Engineer: The target is a DUF7848 domain-containing protein from Streptomycetaceae: MSTRAIYRHVVHTIRHAPEGGITYEAFCVTGGCGAESGPHPEQEAAQDWALRHTGRTGHDLFRRVFTDHAEVTRAE

The starting antibody Fv, numbered sequentially along each chain (H: heavy, L: light), is: VH: QVHLVQSGSELKKPGASVKVSCKASGYTFTDQVFKWVRQAPGQGLEWMGWINADTGETAYAQGFTGRFVFSLDTSVDTAFLEISSLKTEDTGIYYCATHKDRRNLREPYSPYEKAVWGRGTLVTVSS VL: QSVLTQPPSASGTPGQSVNISCSGSSSNIGDNLVYWYQQLPGTAPKLLIYRNNERRSGVPDRFSGSKSDTSASLAISGLRSEDEADYYCATFGDDSPVFLFGGGTKLTVL

Predicted structure:
Amino acid sequence: MSTRAIYRHVVHTIRHAPEGGITYEAFCVTGGCGAESGPHPEQEAAQDWALRHTGRTGHDLFRRVFTDHAEVTRAE
Amino acid sequence: QVHLVQSGSELKKPGASVKVSCKASGYTFTDQVFKWVRQAPGQGLEWMGWINADTGETAYAQGFTGRFVFSLDTSVDTAFLEISSLKTEDTGIYYCATHKDRRNLREPYSPYEKAVWGRGTLVTVSS
Amino acid sequence: QSVLTQPPSASGTPGQSVNISCSGSSSNIGDNLVYWYQQLPGTAPKLLIYRNNERRSGVPDRFSGSKSDTSASLAISGLRSEDEADYYCATFGDDSPVFLFGGGTKLTVL
Repeated sequence: MSTRAIYRHVVHTIRHAPEGGITYEAFCVTGGCGAESGPHPEQEAAQDWALRHTGRTGHDLFRRVFTDHAEVTRAE
Repeated sequence: QVHLVQSGSELKKPGASVKVSCKASGYTFTDQVFKWVRQAPGQGLEWMGWINADTGETAYAQGFTGRFVFSLDTSVDTAFLEISSLKTEDTGIYYCATHKDRRNLREPYSPYEKAVWGRGTLVTVSS
Repeated sequence: QSVLTQPPSASGTPGQSVNISCSGSSSNIGDNLVYWYQQLPGTAPKLLIYRNNERRSGVPDRFSGSKSDTSASLAISGLRSEDEADYYCATFGDDSPVFLFGGGTKLTVL
């Protein structure tokens, strides 16, 4: 008779931690530009920065970064 | 770690040409953007523009769109600045600086924070 | 003349504080991140401050940056003789895909 080790499954949930909010950033990825919006608490501010950057430079590709915090809670 | 070695001082007459080199080592050359900066004697820094080592794309600042040419030789991991029809006002120190192309990053960071600079090349244009 | 205007010189004695100003417009300084460079005599420039107020690794906390809508400032407290250098602000320009440097400020420590 062989026995396998059985790990107990503990149910967990994961959710956005609203206390930290969300940080929104945009980064111009045109070759040598290197411009960025910096961190903003509102998506529209980073987006508006990117639109203004395109209007000034013609650069039209951006990497967007969204940063939040998550909380993990045991069900029991 | 990226390491930049620039070519030595140049003494030229007006009307000649010069080609300054910037040899990179310690990283993948084609991941880099090369930037060029001029400093005339006793003057401030002037950003001349950049060349992308992967795509060959260039951008030149106003005032540097004529006699100034950026180029690359990927076989020797070297970026070049060529100045034709030299004038006495071209006298100065020419710096190269490099950072990773932001399109080639897997993580966000400021390319200016991580930029590496060469020591500069003095170009003297005198009769 | 530079779009970003700095005083051509500044001075102080060891232990004093100094501010170096950088004047521009809302479309360059206001809308973009500001950077500060130090150039010691005979050397390449090196980055001190990025993203308006973040110090590069290894830069002492006596260097600090701030900005408003049209201007930026580099503050140096506890001046030391090794702080004698040229200082440049930089940001993105109004009508150019390229970086702009300020005219530079020569700091003398008496």

Analyst: All structures and binding effects here come from computational prediction, not laboratory measurement.

Engineer: The first candidate combines H:R103L, L:L33Y and L:P97Q. H:R103 rests on target V29, L:L33 on E36 and G38, and L:P97 grazes C33 and H59. Does the modelled complex tighten or loosen?

Analyst: It loosens greatly, with no reliable pose. Tyrosine may crowd the target's E36–G38 loop, but the substitutions cannot be judged separately.

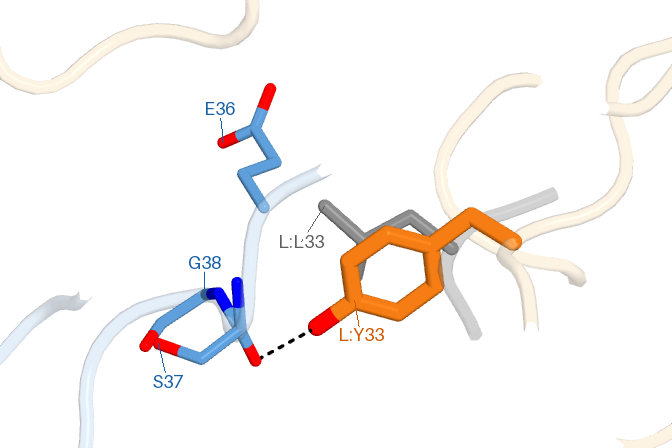
L:L33Y beside target E36, S37 and G38, with the old side chain gray, the new orange and the target blue. Dashes in these pictures mark polar contacts in a single prediction; the text counts only contacts that most of the models share.

Engineer: Would L:S27P, L:L33A and L:P97Y disrupt binding? L:S27 only brushes target R56.

Analyst: Yes, predicted binding weakens, and the placement is uncertain. Both candidates replace L:L33 and L:P97, so either could matter.

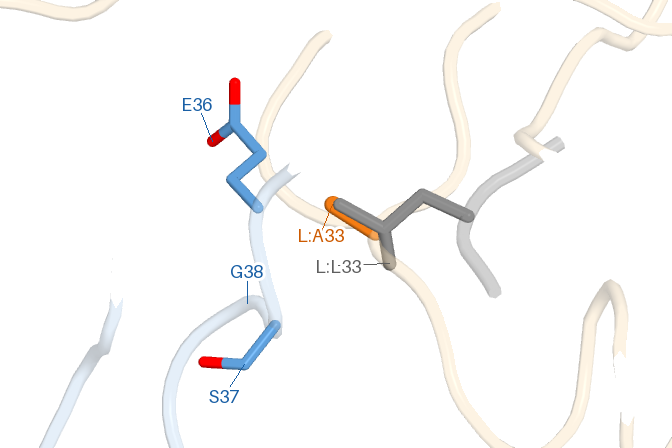
L:L33A beside target E36, S37 and G38.

Engineer: L:V98, in CDR-L3, has no stable contact. If I introduce L:V98P, does binding go down?

Analyst: No, predicted binding goes up, and this becomes the template. The proline sits against target C33 and T57, while H:S110 gains a hydrogen bond to E36 and L:D94 a salt bridge to R56. Its ring probably adds packing and stiffens the loop.

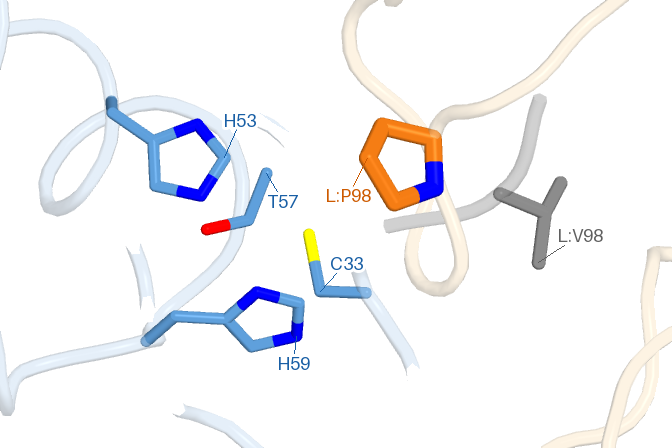
L:V98P with target C33, H53, T57 and H59.

Engineer: H:V33 touches target G32, H:R102 lies on F27 and hydrogen-bonds to the G34 backbone, and L:G93 skims R56. Do H:V33S, H:R102K and L:G93D tighten or loosen the complex?

Analyst: The modelled complex loosens sharply and lacks a trustworthy pose. Lysine keeps the charge but loses arginine's flat, hydrogen-bonding end, one possible cause.

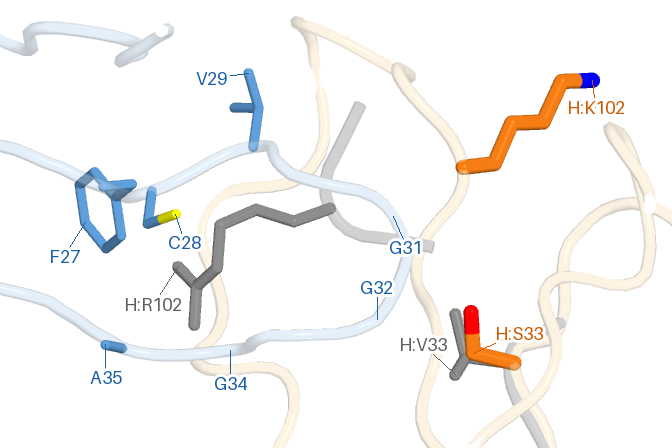
H:R102K and H:V33S overlaid on the template's pose, near target F27, V29, G32 and G34.

Engineer: L:S96 hydrogen-bonds to target H59. Would L:S96P disrupt binding?

Analyst: Yes, predicted binding suffers. That bond disappears, and L:P98 leaves C33 and T57, although L:D95 now meets T57. Three consecutive prolines may constrain the loop awkwardly.

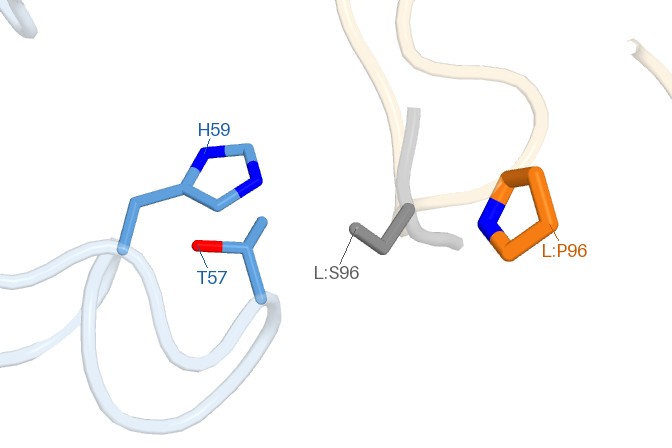
L:S96P near target T57 and H59.

Engineer: L:D95 hardly reaches target T57. With L:D95G, does binding go down?

Analyst: No, it holds about steady in the prediction, so the template stays. Glycine makes a backbone-to-backbone hydrogen bond with R56, but H:P108 loses V65, perhaps offsetting the gain.

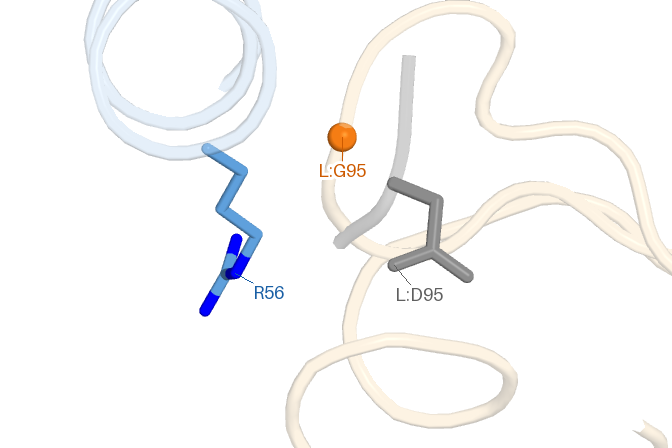
L:D95G beside target R56.

Engineer: Next come H:R103G, H:Y112Q and L:R51Y. H:R103 contacts target V29, H:Y112 touches G34 and bonds to the C33 backbone, and L:R51 forms salt bridges with E25 and E36. Tighter or looser?

Analyst: Much looser in the model, with no dependable pose. Removing a positive charge between the glutamates is a plausible cause, though it is not isolated.

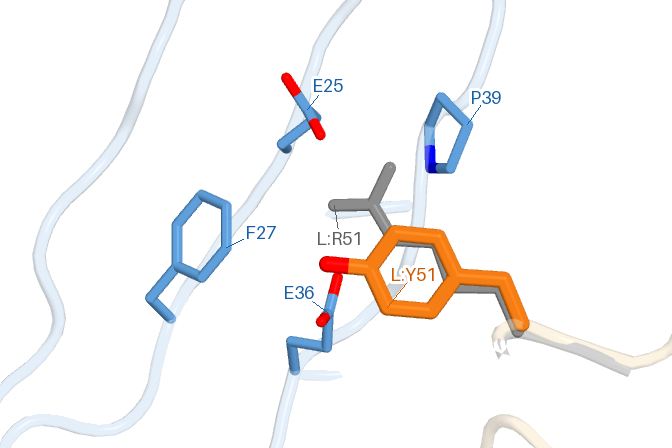
L:R51Y overlaid on the template's pose, near target E25, F27, E36 and P39.

Engineer: Would H:P111V, L:S96P and L:P97A disrupt binding? H:P111 grazes target G34, L:S96 bonds to H59, and L:P97 has no lasting contact.

Analyst: No, they enhance predicted binding, giving a new template. L:P96 now bonds to H59 through its backbone, L:P98 also packs against H59, and H:N52 meets G31. H:V111 and L:A97 make little or no contact. Since L:S96P hurts alone, context matters: alanine may relieve the run of prolines, though H:P111V could contribute.

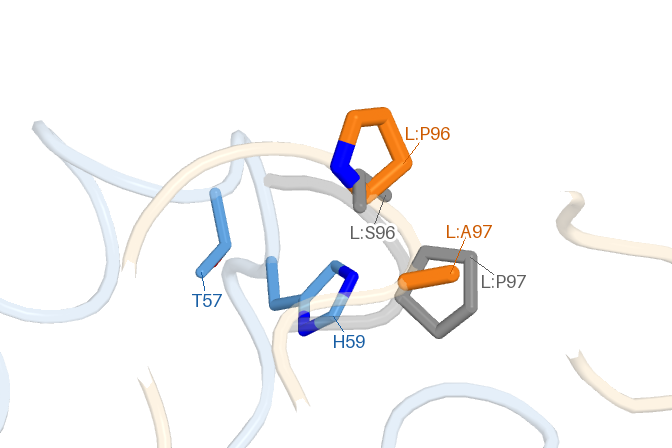
L:S96P and L:P97A near target T57 and H59.

Engineer: H:V33 rests on target G32, L:D94 now only brushes R56, and L:D95 shares a backbone bond with R56. If I introduce H:V33A, L:D94F and L:D95G, does binding go down?

Analyst: No, predicted binding rises, and all three enter the template. L:F94 lies against R56, L:G95 keeps the backbone bond, and H:A33 only skims G31 and G32. H:R102 gains bonds to G34 and E36, and H:R106 to R63, while some other heavy-chain hydrogen bonds vanish. An aromatic ring suits arginine's flat cation, but the credit belongs to the group.

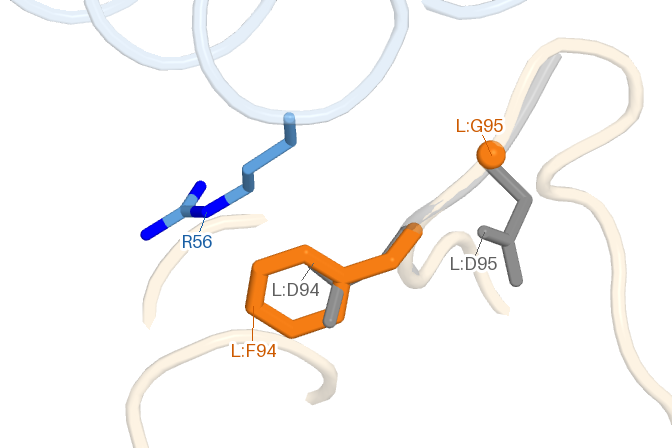
L:D94F and L:D95G beside target R56.

Engineer: H:Y109 bonds to target E25 and covers F27, L:R51 pairs with E25 and E36, and L:F92 covers C33 through A35. Do H:Y109M, L:R51T and L:F92P tighten or loosen things?

Analyst: They loosen the modelled complex severely, leaving its pose unresolved. Losing aromatic surface and charge pairing together is probably too much.

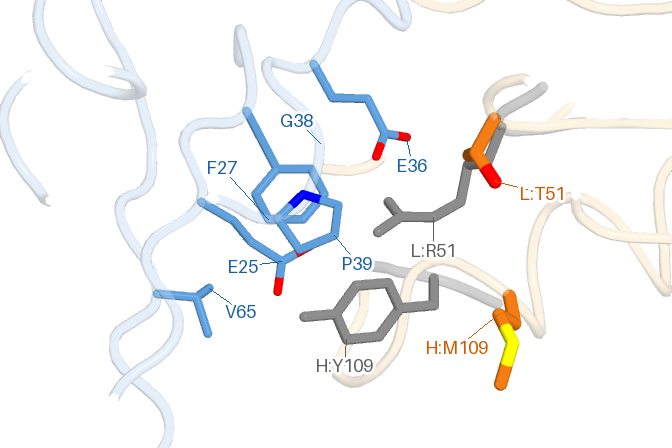
L:R51T and H:Y109M near target E25, F27 and E36.

Engineer: Would H:A33V, H:R102Y and H:Y109S disrupt binding? H:A33 grazes target G31 and G32, H:R102 engages F27, G34, E36 and R63, and H:Y109 holds E25 and F27.

Analyst: No, predicted binding looks undisturbed, and the template stays. H:V33 regains G32, and H:S109 touches F27 without bonding to E25. H:Y102 gives up the salt bridge but packs against F27, V29 and G34 and keeps the hydrogen bonds to G34 and R63. A large, flat side chain may matter more here than charge.

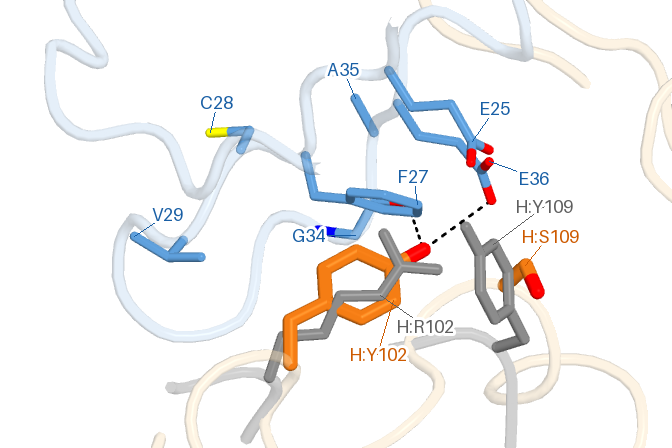
H:R102Y and H:Y109S near target E25, F27, V29, G34 and E36.

Engineer: H:L105 bonds through its backbone to target R63, L:R51 pairs with the glutamates, and L:P98 contacts C33, T57 and H59. With H:L105A, L:R51F and L:P98A, does binding go down?

Analyst: Yes, predicted binding drops steeply. H:A105 keeps its bond, but L:F51 touches E36 without any salt bridge, and L:A98 merely grazes T57. Lost charge pairing and lost proline packing probably both cost something.

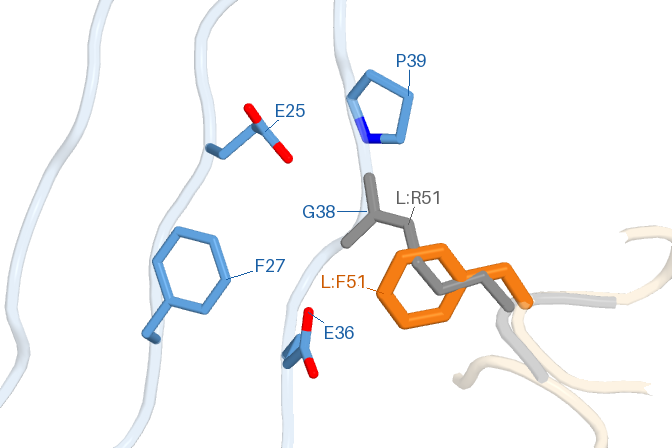
L:R51F near target E25, F27 and E36.

Engineer: H:N52 bonds to the target's G31 backbone, H:D101 brushes V29 and G31, and H:Y112 now bonds to E36. Do H:N52T, H:D101E and H:Y112P tighten or loosen the complex?

Analyst: Neither; the modelled complex is about as tight, and the template stays. H:T52 still touches G31, H:E101 stays marginal, and H:P112 loses contact. Even H:R102 lets go of F27, G34 and E36, so the contacts do not explain this tolerance.

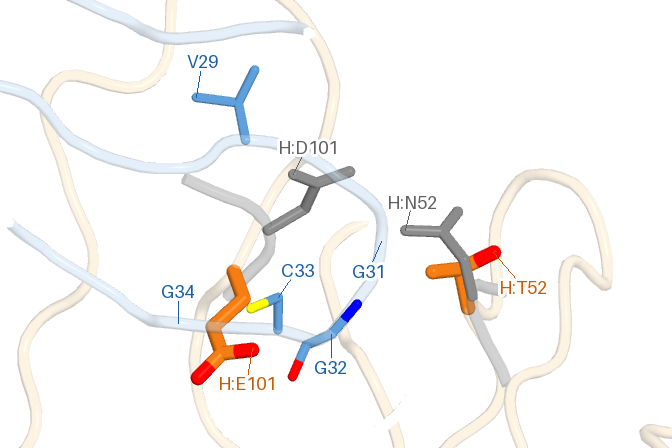
H:N52T and H:D101E beside target V29 and G31 through G34.

Engineer: Would H:Y109T, L:S27N and L:G93D disrupt binding? H:Y109 holds target E25 and F27, while the other two skim R56.

Analyst: No, predicted binding is essentially unchanged, so I keep the template. H:T109 loses contact and the light-chain pair stays peripheral. New packing by H:R102 on V29 and H:Y112 on G34 may compensate.

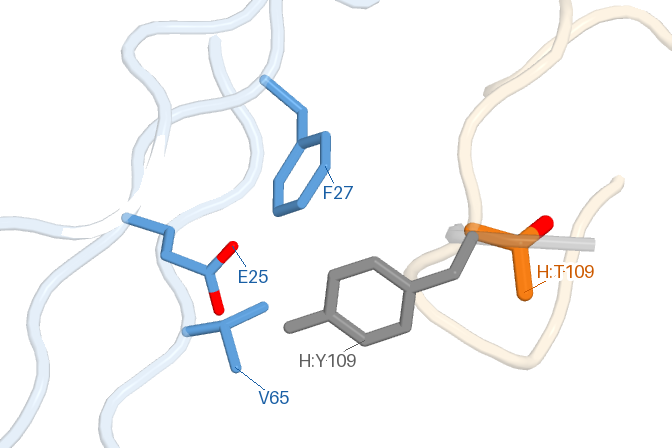
H:Y109T near target E25, F27 and V65.

Engineer: H:R102 engages target F27, G34, E36 and R63, H:Y112 bonds to E36, and L:N32 to W49. If I introduce H:R102G, H:Y112S and L:N32L, does binding go down?

Analyst: Yes, predicted binding falls heavily, and no convincing pose emerges. Given the earlier tolerance of H:Y112P, I suspect the space left by H:R102G or the hydrogen bond leucine cannot make.

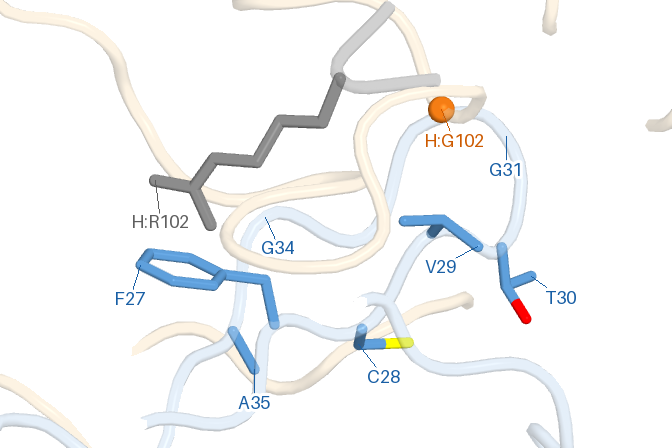
H:R102G overlaid on the template's pose, near target F27, V29 and G34.

Engineer: H:R103 grazes target V29 and L61, H:Y109 holds E25 and F27, and L:F94 lies on R56. Do H:R103D, H:Y109F and L:F94Y tighten or loosen the complex?

Analyst: The modelled complex loosens greatly. L:Y94 stays on R56 and H:F109 loses contact. H:D103 forms a salt bridge with R63, yet the backbone bonds from H:L105 and H:R106 to R63 disappear, as does H:R102's bond to G34. The new charge pair may pull CDR-H3 out of position.

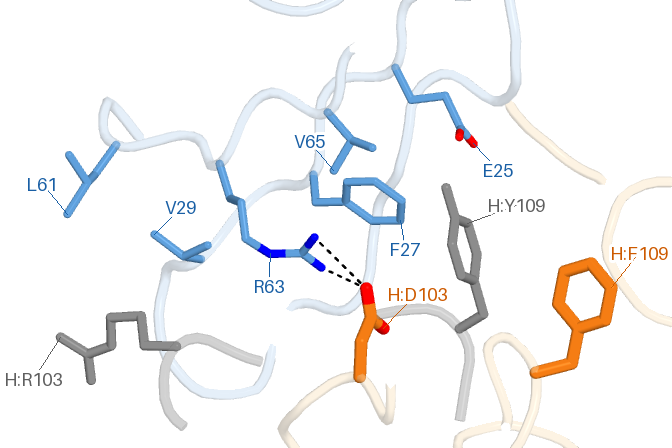
H:Y109F and H:R103D near target E25, F27, V29, L61 and R63.

Engineer: Which design is best overall?

Analyst: The template carrying H:V33A, H:P111V, L:D94F, L:D95G, L:S96P, L:P97A and L:V98P. It has a confidently modelled interface and far better predicted binding than the start: VH: QVHLVQSGSELKKPGASVKVSCKASGYTFTDQAFKWVRQAPGQGLEWMGWINADTGETAYAQGFTGRFVFSLDTSVDTAFLEISSLKTEDTGIYYCATHKDRRNLREPYSVYEKAVWGRGTLVTVSS VL: QSVLTQPPSASGTPGQSVNISCSGSSSNIGDNLVYWYQQLPGTAPKLLIYRNNERRSGVPDRFSGSKSDTSASLAISGLRSEDEADYYCATFGFGPAPFLFGGGTKLTVL

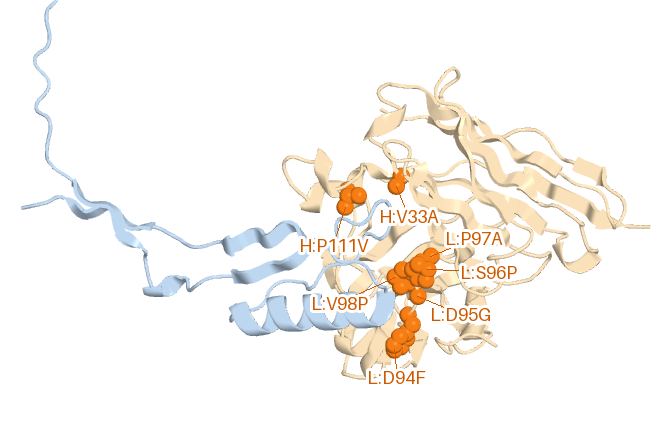
The final complex, with the target pale blue, the binder pale orange and substituted side chains as orange spheres.

Engineer: What does this target want from a binder?

Analyst: The predictions favor a positive L:R51 between target E25 and E36, and a negative L:D31 against R52 and R56. Aromatic H:W50 and L:F92 cover the glycine-rich T30–A35 loop, although L:D31 and H:W50 are never varied. CDR-H3 does well with arginine or tyrosine at H:102, against F27, and with backbone bonds to R63. CDR-L3 benefits most clearly from L:P98, with L:F94, L:G95 and L:P96 lining R56 and H59.

They disfavor three consecutive prolines in CDR-L3. Replacing L:R51, H:R103 or L:L33, or putting lysine or glycine at H:102, also accompanies weaker predicted binding, though always alongside other substitutions. H:Y109 and H:Y112 can be replaced in some combinations.